# Side-chain replacements in a minibinder against YycF

The binder covers a mostly helical surface of YycF, a transcriptional regulatory protein from Rhodobacterales, together with the adjoining loops. The target sequence may represent a single domain. All structures here are predictions, and every change in binding is computed rather than measured.

Target: MDRSYILLVEDEDNIALALEILLKRAGYEVHRIKTGAQALPNIRARRPALVLLDVTLPEASGYDICQQLHMDEDFSGIPVLLMTARATPVERRKALALGADAVLTKPFEIEDLLAEVTRLAPLHAPQATLQDQEAVRGN

Starting design: MKLMSPEEFARRRAEGTLSLKPRRFPNRAARRRYLEILAELVAEAERRGDEEELAYFRNLSEFAAERFARWDEEDRRAQ

The predicted pose of the binder on its target:
């Protein structure tokens, strides 16, 4: 598992550059793509620990990508952090229903972004083996 | 926004290829809250006359309720 790898889906260059600098400084490896169409192929090529996803993308909706990740068993374990210019109660409910693990409303504070990113994709999580975790996980 | 069509939803459900993120729903309270969110989305879609969203969130609500009932039972047995 690559705990440091973040896929950033953001079409606005200035926002993407700022996020890349901030997240790289926090210890993450960031790969940025500009379109939703590139998301699933990139995730298949290299599974991220987190998808940081803008809702508003050219010719696509971040909600559509979120839905695809949420409902597909191959990707359902990947956390998704949505970024949106609007988070009315209805829009927030829709984002969560479609599989977002968190929603940030732009403009957001750097502290709020980093808190969600480190919560969803911690760099220093304990390295228990998958066999031990599966054997102990009785739920 | 392009939601999964009712036909595709039904096909994936029959194939067993639909999933929910278990880590988002660790307990009964989280599962119940999700179903409440879906019920609110169904009601909102109905008020707006948005047939695509209405069909989708109804399907998702039914699927989630089935899956959560199974997970709730599994949790009870594990206690």
């Amino acid at each position: 598992m690559d705990r440091s790898y973040i896929l950033l889906v953001e079409d606005e260059d200035n926002i993407a550059l700022a996020l890349e600098i901030l997240l790289k400084r926090a210890g993450y490896e960031v790969h940025r793509i500009k379109t939703g169409a590139q998301a699933l192929p990139n995730i298949r090529a290299r599974r991220p620990a987190l998808v940081l996803l803008d809702v508003t993308l050219p010719e696509a909706s971040g909600y559509d990508i979120c839905q695809q990740l949420h409902m597909d068993e191959d990707f359902s374990g990947i956390p998704v952090l949505l970024m949106t210019a609007r988070a009315t109660p209805v829009e927030r409910r829709k984002a969560l229903a479609l599989g977002a693990d968190a929603v940030l409303t732009k403009p957001f504070e750097i502290e709020d972004l980093l808190a969600e990113v480190t919560r969803l994709a911690p760099l220093h999580a304990p390295q228990a083996t998958l066999q031990d975790q599966e054997a102990v996980r009785g739920n | 926004m392009k939601l999964m069509s009712p036909e595709e939803f039904a096909r994936r459900r029959a194939e067993g290829t639909l999933s929910l993120k278990p880590r988002r729903f660790p307990n009964r309270a989280a599962r119940r809250r999700y179903l409440e969110i879906l019920a609110e989305l169904v009601a909102e879609a109905e008020r707006r006359g948005d047939e695509e969203e209405l069909a989708y969130f109804r399907n998702l609500s039914e699927f989630a309720a089935e899956r959560f009932a199974r997970w709730d039972e599994e949790d009870r047995r594990a206690q």

On the target, one helix presents Q67, H70 and M71, another presents R93, K94, A97 and L98, and the loops contribute S76 to P79 and G99 to D101. The binder, 79 residues long, meets them with three helices, its N-terminus and a long loop after helix 1. Each mutant is made from the current lead, initially the starting design, and compared with it.

1. Y34W replaces a tyrosine in binder helix 2 that rests against target A97 and hydrogen-bonds to its backbone. Predicted affinity decreases sharply. The mutant has no reliable bound pose, so one can only infer that the larger indole fits poorly or cannot stand in for the hydroxyl.

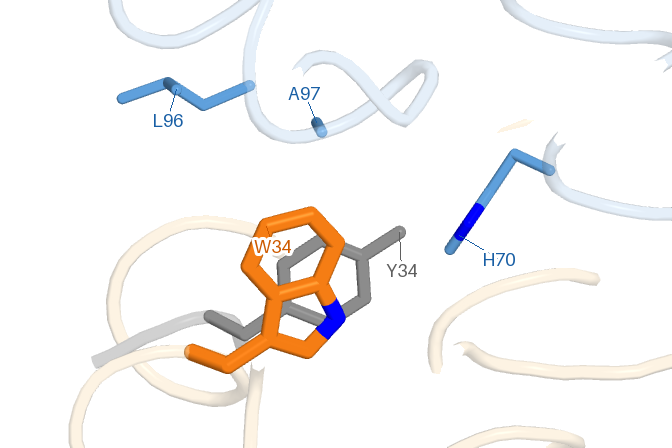
Y34W near target H70, L96 and A97, with the old side chain gray, the new one orange and target residues blue. Only one of the repeated predictions is pictured each time, with dashes for its possible hydrogen bonds; the description keeps to bonds found in a majority of the models.

2. E40R reverses the charge of a helix 2 glutamate that forms a salt bridge with target R93. Predicted binding is essentially unchanged. The arginine still lies against R93 despite their like charges, and binder E44 takes over the salt bridge, which may compensate.

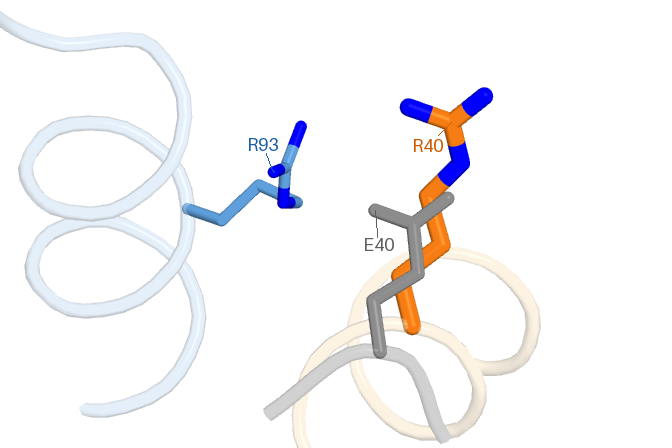
E40R beside target R93.

3. K21L alters a lysine in the binder's long loop that touches target H70 and S76, hydrogen-bonds to the I78 and G99 backbone, and pairs with D101. Computed binding goes down. Leucine retains only the S76 contact; elsewhere, binder R24 pairs with D101 and binder K2 loses its bond to Q67. The likely problem is that leucine offers nothing to the target's backbone carbonyls.

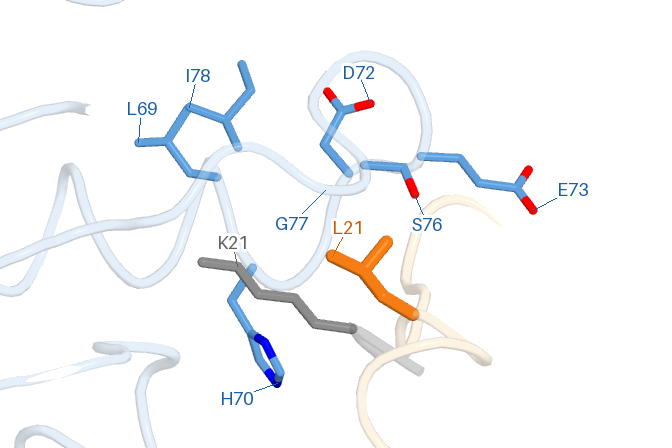
K21L with target H70, S76 and I78.

4. K21R puts a longer cation into the same polar site. Predicted affinity holds about level. Arginine gives up the H70 contact but preserves the backbone hydrogen bonds and the salt bridge, apparently doing much the same job.

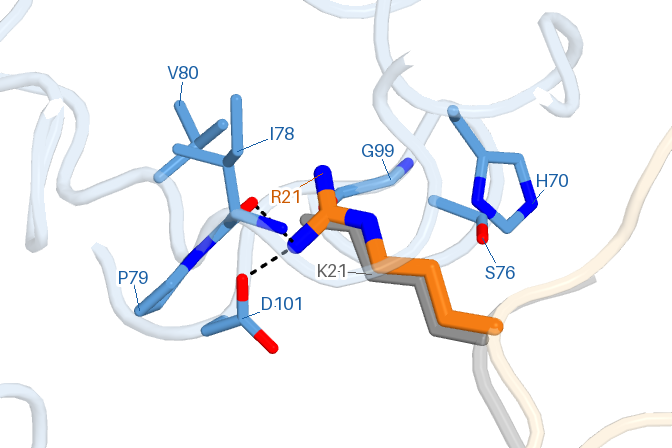
K21R with target I78, G99 and D101.

5. Y56F removes the hydroxyl from a helix 3 tyrosine that hydrogen-bonds to target Q67 and lies against Q67 and L98. Predicted binding is stronger, and this becomes the current lead. The ring keeps both packing partners. Perhaps the hydrogen bond did not repay the cost of taking the hydroxyl out of water.

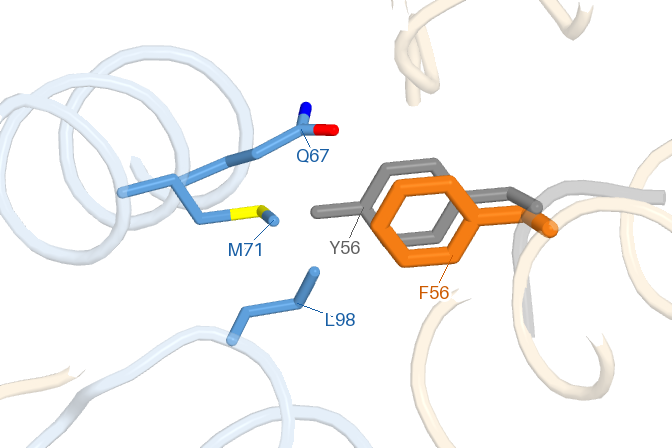
Y56F among target Q67, M71 and L98.

6. R12K shortens a helix 1 arginine that hydrogen-bonds to the backbone of target M71. Computed binding hardly moves. Lysine makes no persistent contact with the target, suggesting that this bond contributes little.

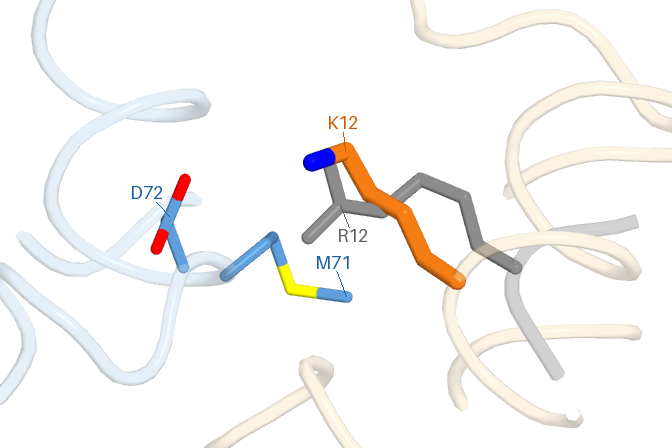
R12K near target M71 and D72.

7. R24L replaces a loop arginine that lies over target G99 and D101, hydrogen-bonds to the L96 backbone and forms a salt bridge with D101. Predicted affinity increases markedly, and the mutant takes over as the current lead, carrying Y56F with it. Leucine keeps only the packing against G99 and D101, while binder R12 gains a salt bridge to D72 and the K21 backbone bonds to H70. A compact nonpolar side chain may let the whole loop settle better.

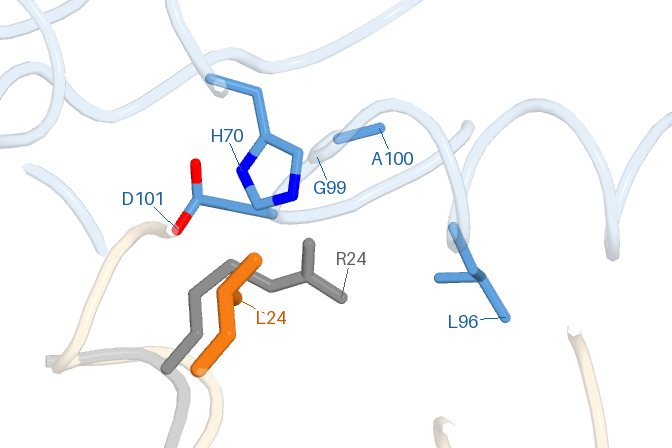
R24L with target L96, G99 and D101.

8. L24I swaps that leucine, lying against G99 and D101, for its isomer. Predicted binding is reduced. Isoleucine reaches only G99, and both the R12 salt bridge and a bond from binder R23 to the G77 backbone disappear. Branching next to the main chain probably suits this loop less well, so hydrophobicity alone seems insufficient.

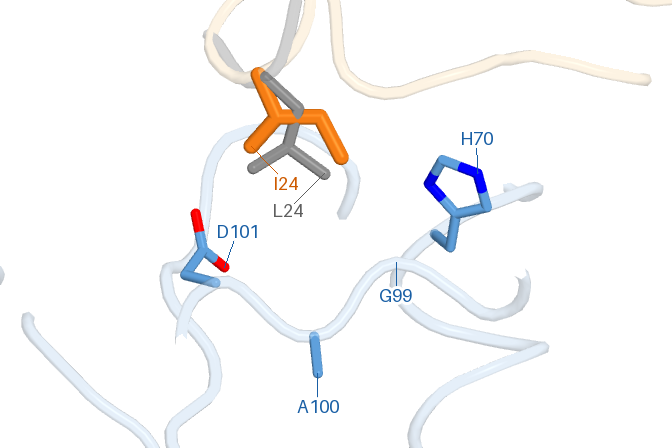
L24I beside target G99 and D101.

9. L20W enlarges a loop leucine that leans on target H70. The replacement is predicted to impair binding severely. The new residue's backbone bonds to S76 and its neighbours find new partners, but positions 20 and 25 lose touch with H70, and the K21–H70 and R12–D72 links break. The bulky ring appears to displace the loop.

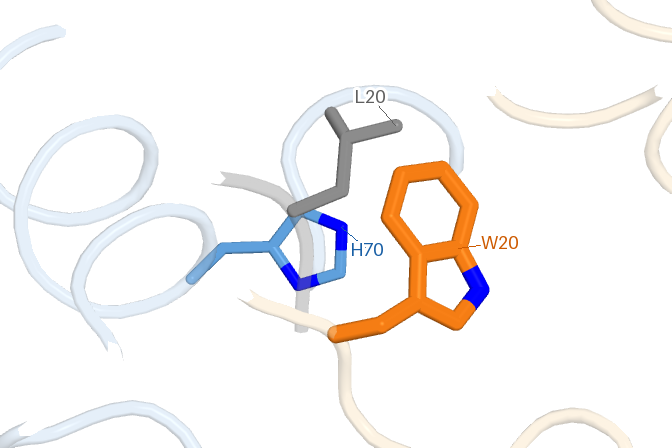
L20W next to target H70.

10. K21Q removes the charge from the lysine that bonds to the I78 and G99 backbone and pairs with D101. Predicted binding stays much the same. Glutamine still touches H70 and S76 and hydrogen-bonds instead to the backbone of L69, H70 and G77, while binder R23 shifts its bond from G77 to I78. Hydrogen bonding thus seems to matter more here than charge.

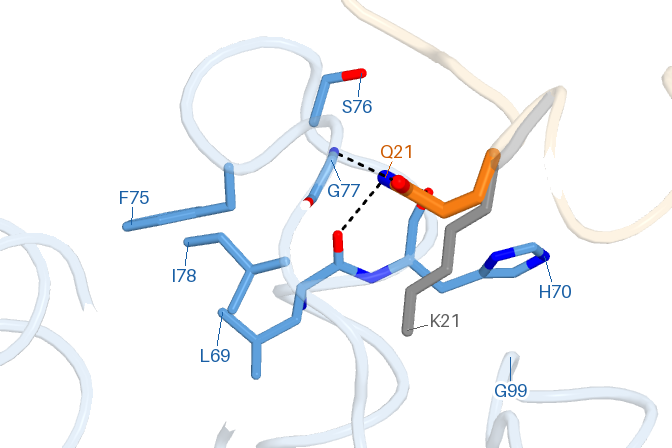
K21Q with target L69, H70 and G77.

11. L20V trims the leucine resting on H70. There is no appreciable change in predicted affinity. Valine maintains the contact, so a modest aliphatic group is evidently enough.

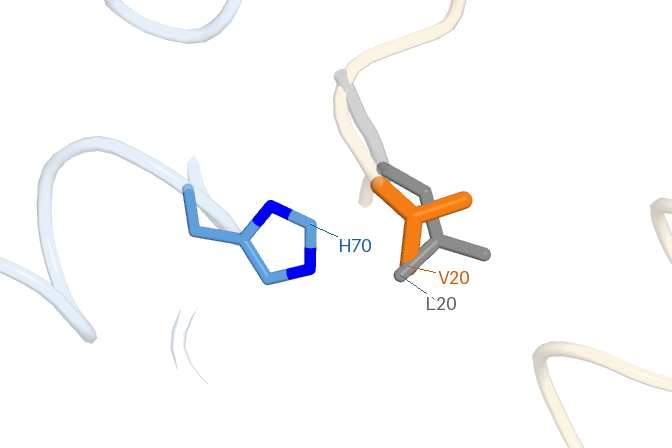
L20V next to target H70.

12. E40D shortens the glutamate, which in the current lead lies against R93 without a salt bridge. Computed binding is about the same. Aspartate only grazes R93, further suggesting that little depends on this position.

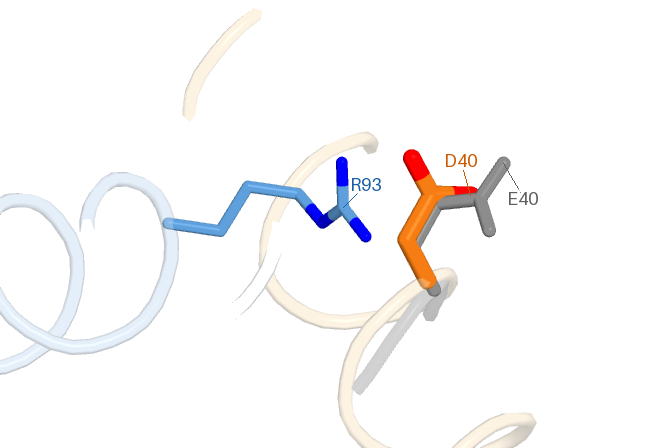
E40D beside target R93.

13. L18R introduces a charge at a loop leucine in contact with target M71. Predicted binding is far weaker. Arginine makes only marginal contact with the methionine, binder F56 loses its own contact with M71, and the K21 backbone bond to H70 goes. The leucine probably belongs to a nonpolar cluster around M71 that tolerates charge poorly.

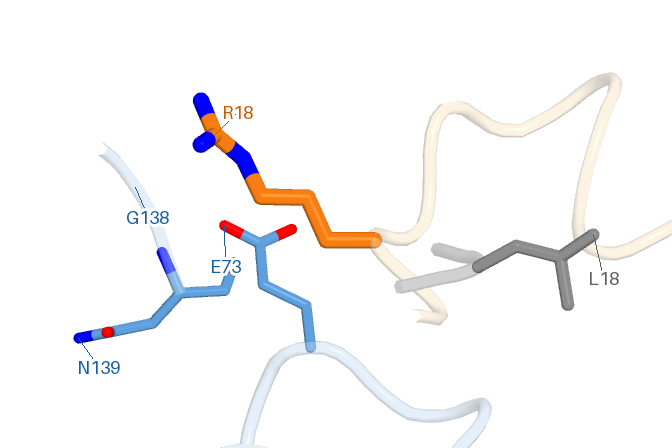
L18R with target E73, G138 and N139, the old binder superimposed on the new pose.

14. L24Y places an aromatic ring where leucine covers G99 and D101. Computed binding goes down steeply. No dependable pose emerges, so contacts cannot explain the result, though tyrosine may simply be too large.

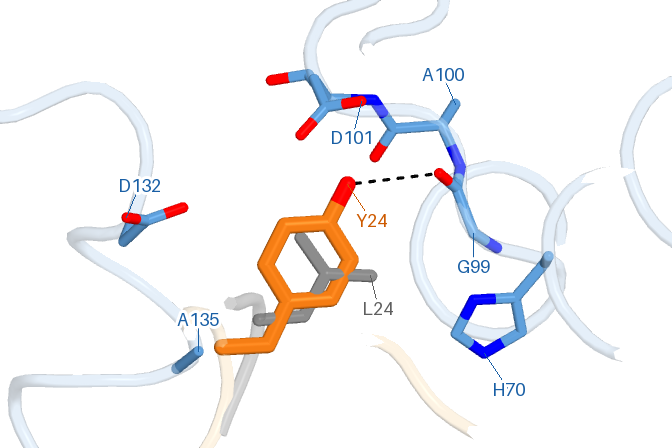
L24Y near target H70, G99 and D101.

15. K21L is now made alongside F56 and L24, where the lysine keeps its original partners and also bonds to H70 through its backbone. Predicted affinity decreases greatly. This time the binder cannot be placed with confidence, consistent with a need for hydrogen-bond donors on this side chain.

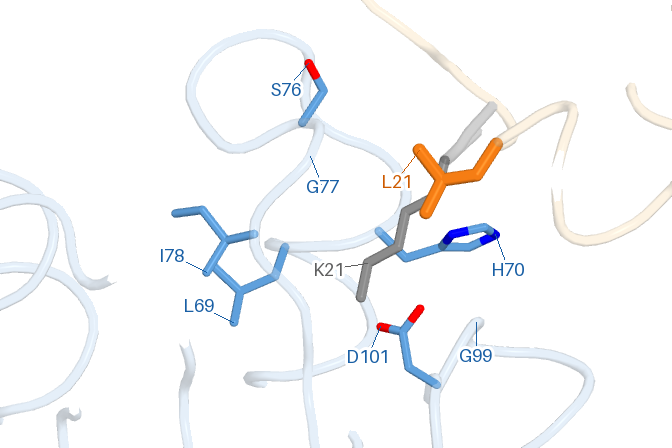
K21L amid target H70, I78, G99 and D101.

16. K21F substitutes an aromatic ring for the same lysine and its polar network. Predicted binding is much reduced. Phenylalanine touches L69, H70, S76 and G77 but forms no hydrogen bonds, and filling the space apparently cannot make up for them.

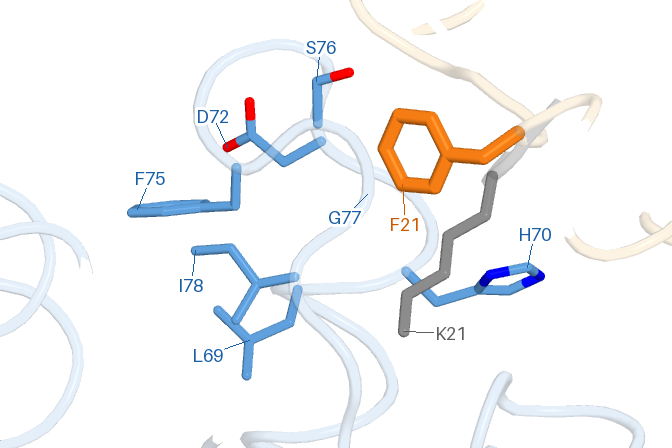
K21F with target L69, H70, S76 and G77.

17. F9D exchanges a helix 1 phenylalanine that contacts target M71 for a small acid. The mutant is predicted to impair binding. Aspartate has no lasting contact with the target, presumably leaving M71 with less nonpolar cover.

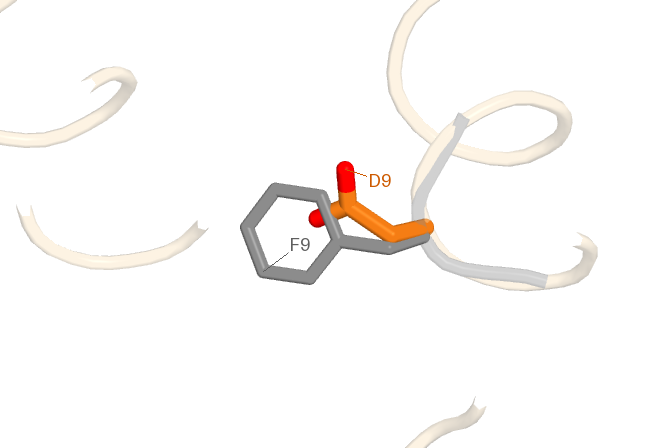
F9D with the old binder superimposed on the new pose and no target residue near enough to draw.

18. K2N changes an N-terminal residue whose backbone hydrogen-bonds to target Q67. Predicted binding is effectively unchanged. The main chain keeps that bond and adds one to D64, so the side chain probably matters little.

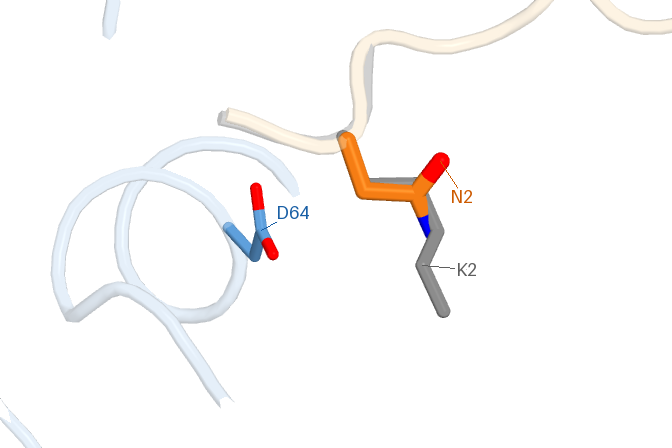
K2N near target D64.

The best design overall carries Y56F and R24L. Its predicted binding is far stronger than that of the starting design, and its interface is modelled with confidence.

Final design: MKLMSPEEFARRRAEGTLSLKPRLFPNRAARRRYLEILAELVAEAERRGDEEELAFFRNLSEFAAERFARWDEEDRRAQ

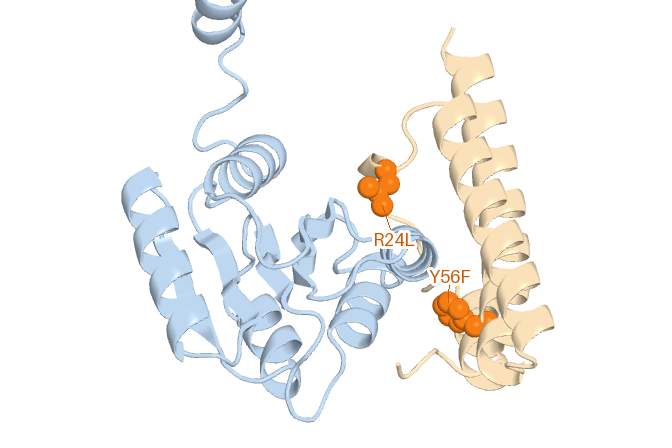
The final complex, with the target pale blue, the binder pale orange and the side chains changed from the start as orange spheres.

The predictions favor nonpolar cover for target M71, supplied by binder F9, L18 and F56, with phenylalanine preferred to tyrosine at 56. Charged replacements at 9 and 18 are best avoided. In helix 2, they favor keeping Y34 against the target's A97 backbone over enlarging it to tryptophan.

Along the binder's long loop, the predictions favor leucine or valine at 20 against H70, and a hydrogen-bond donor at 21 (lysine, arginine or glutamine) facing the target's backbone. At 24, over G99 and D101, leucine is preferred to arginine, isoleucine and tyrosine. The replacements to avoid are large rings anywhere among these three positions and nonpolar side chains at 21. Positions 2, 12 and 40 tolerate the replacements tried, and overall the predictions favor well-fitted packing and backbone hydrogen bonds over any particular salt bridge.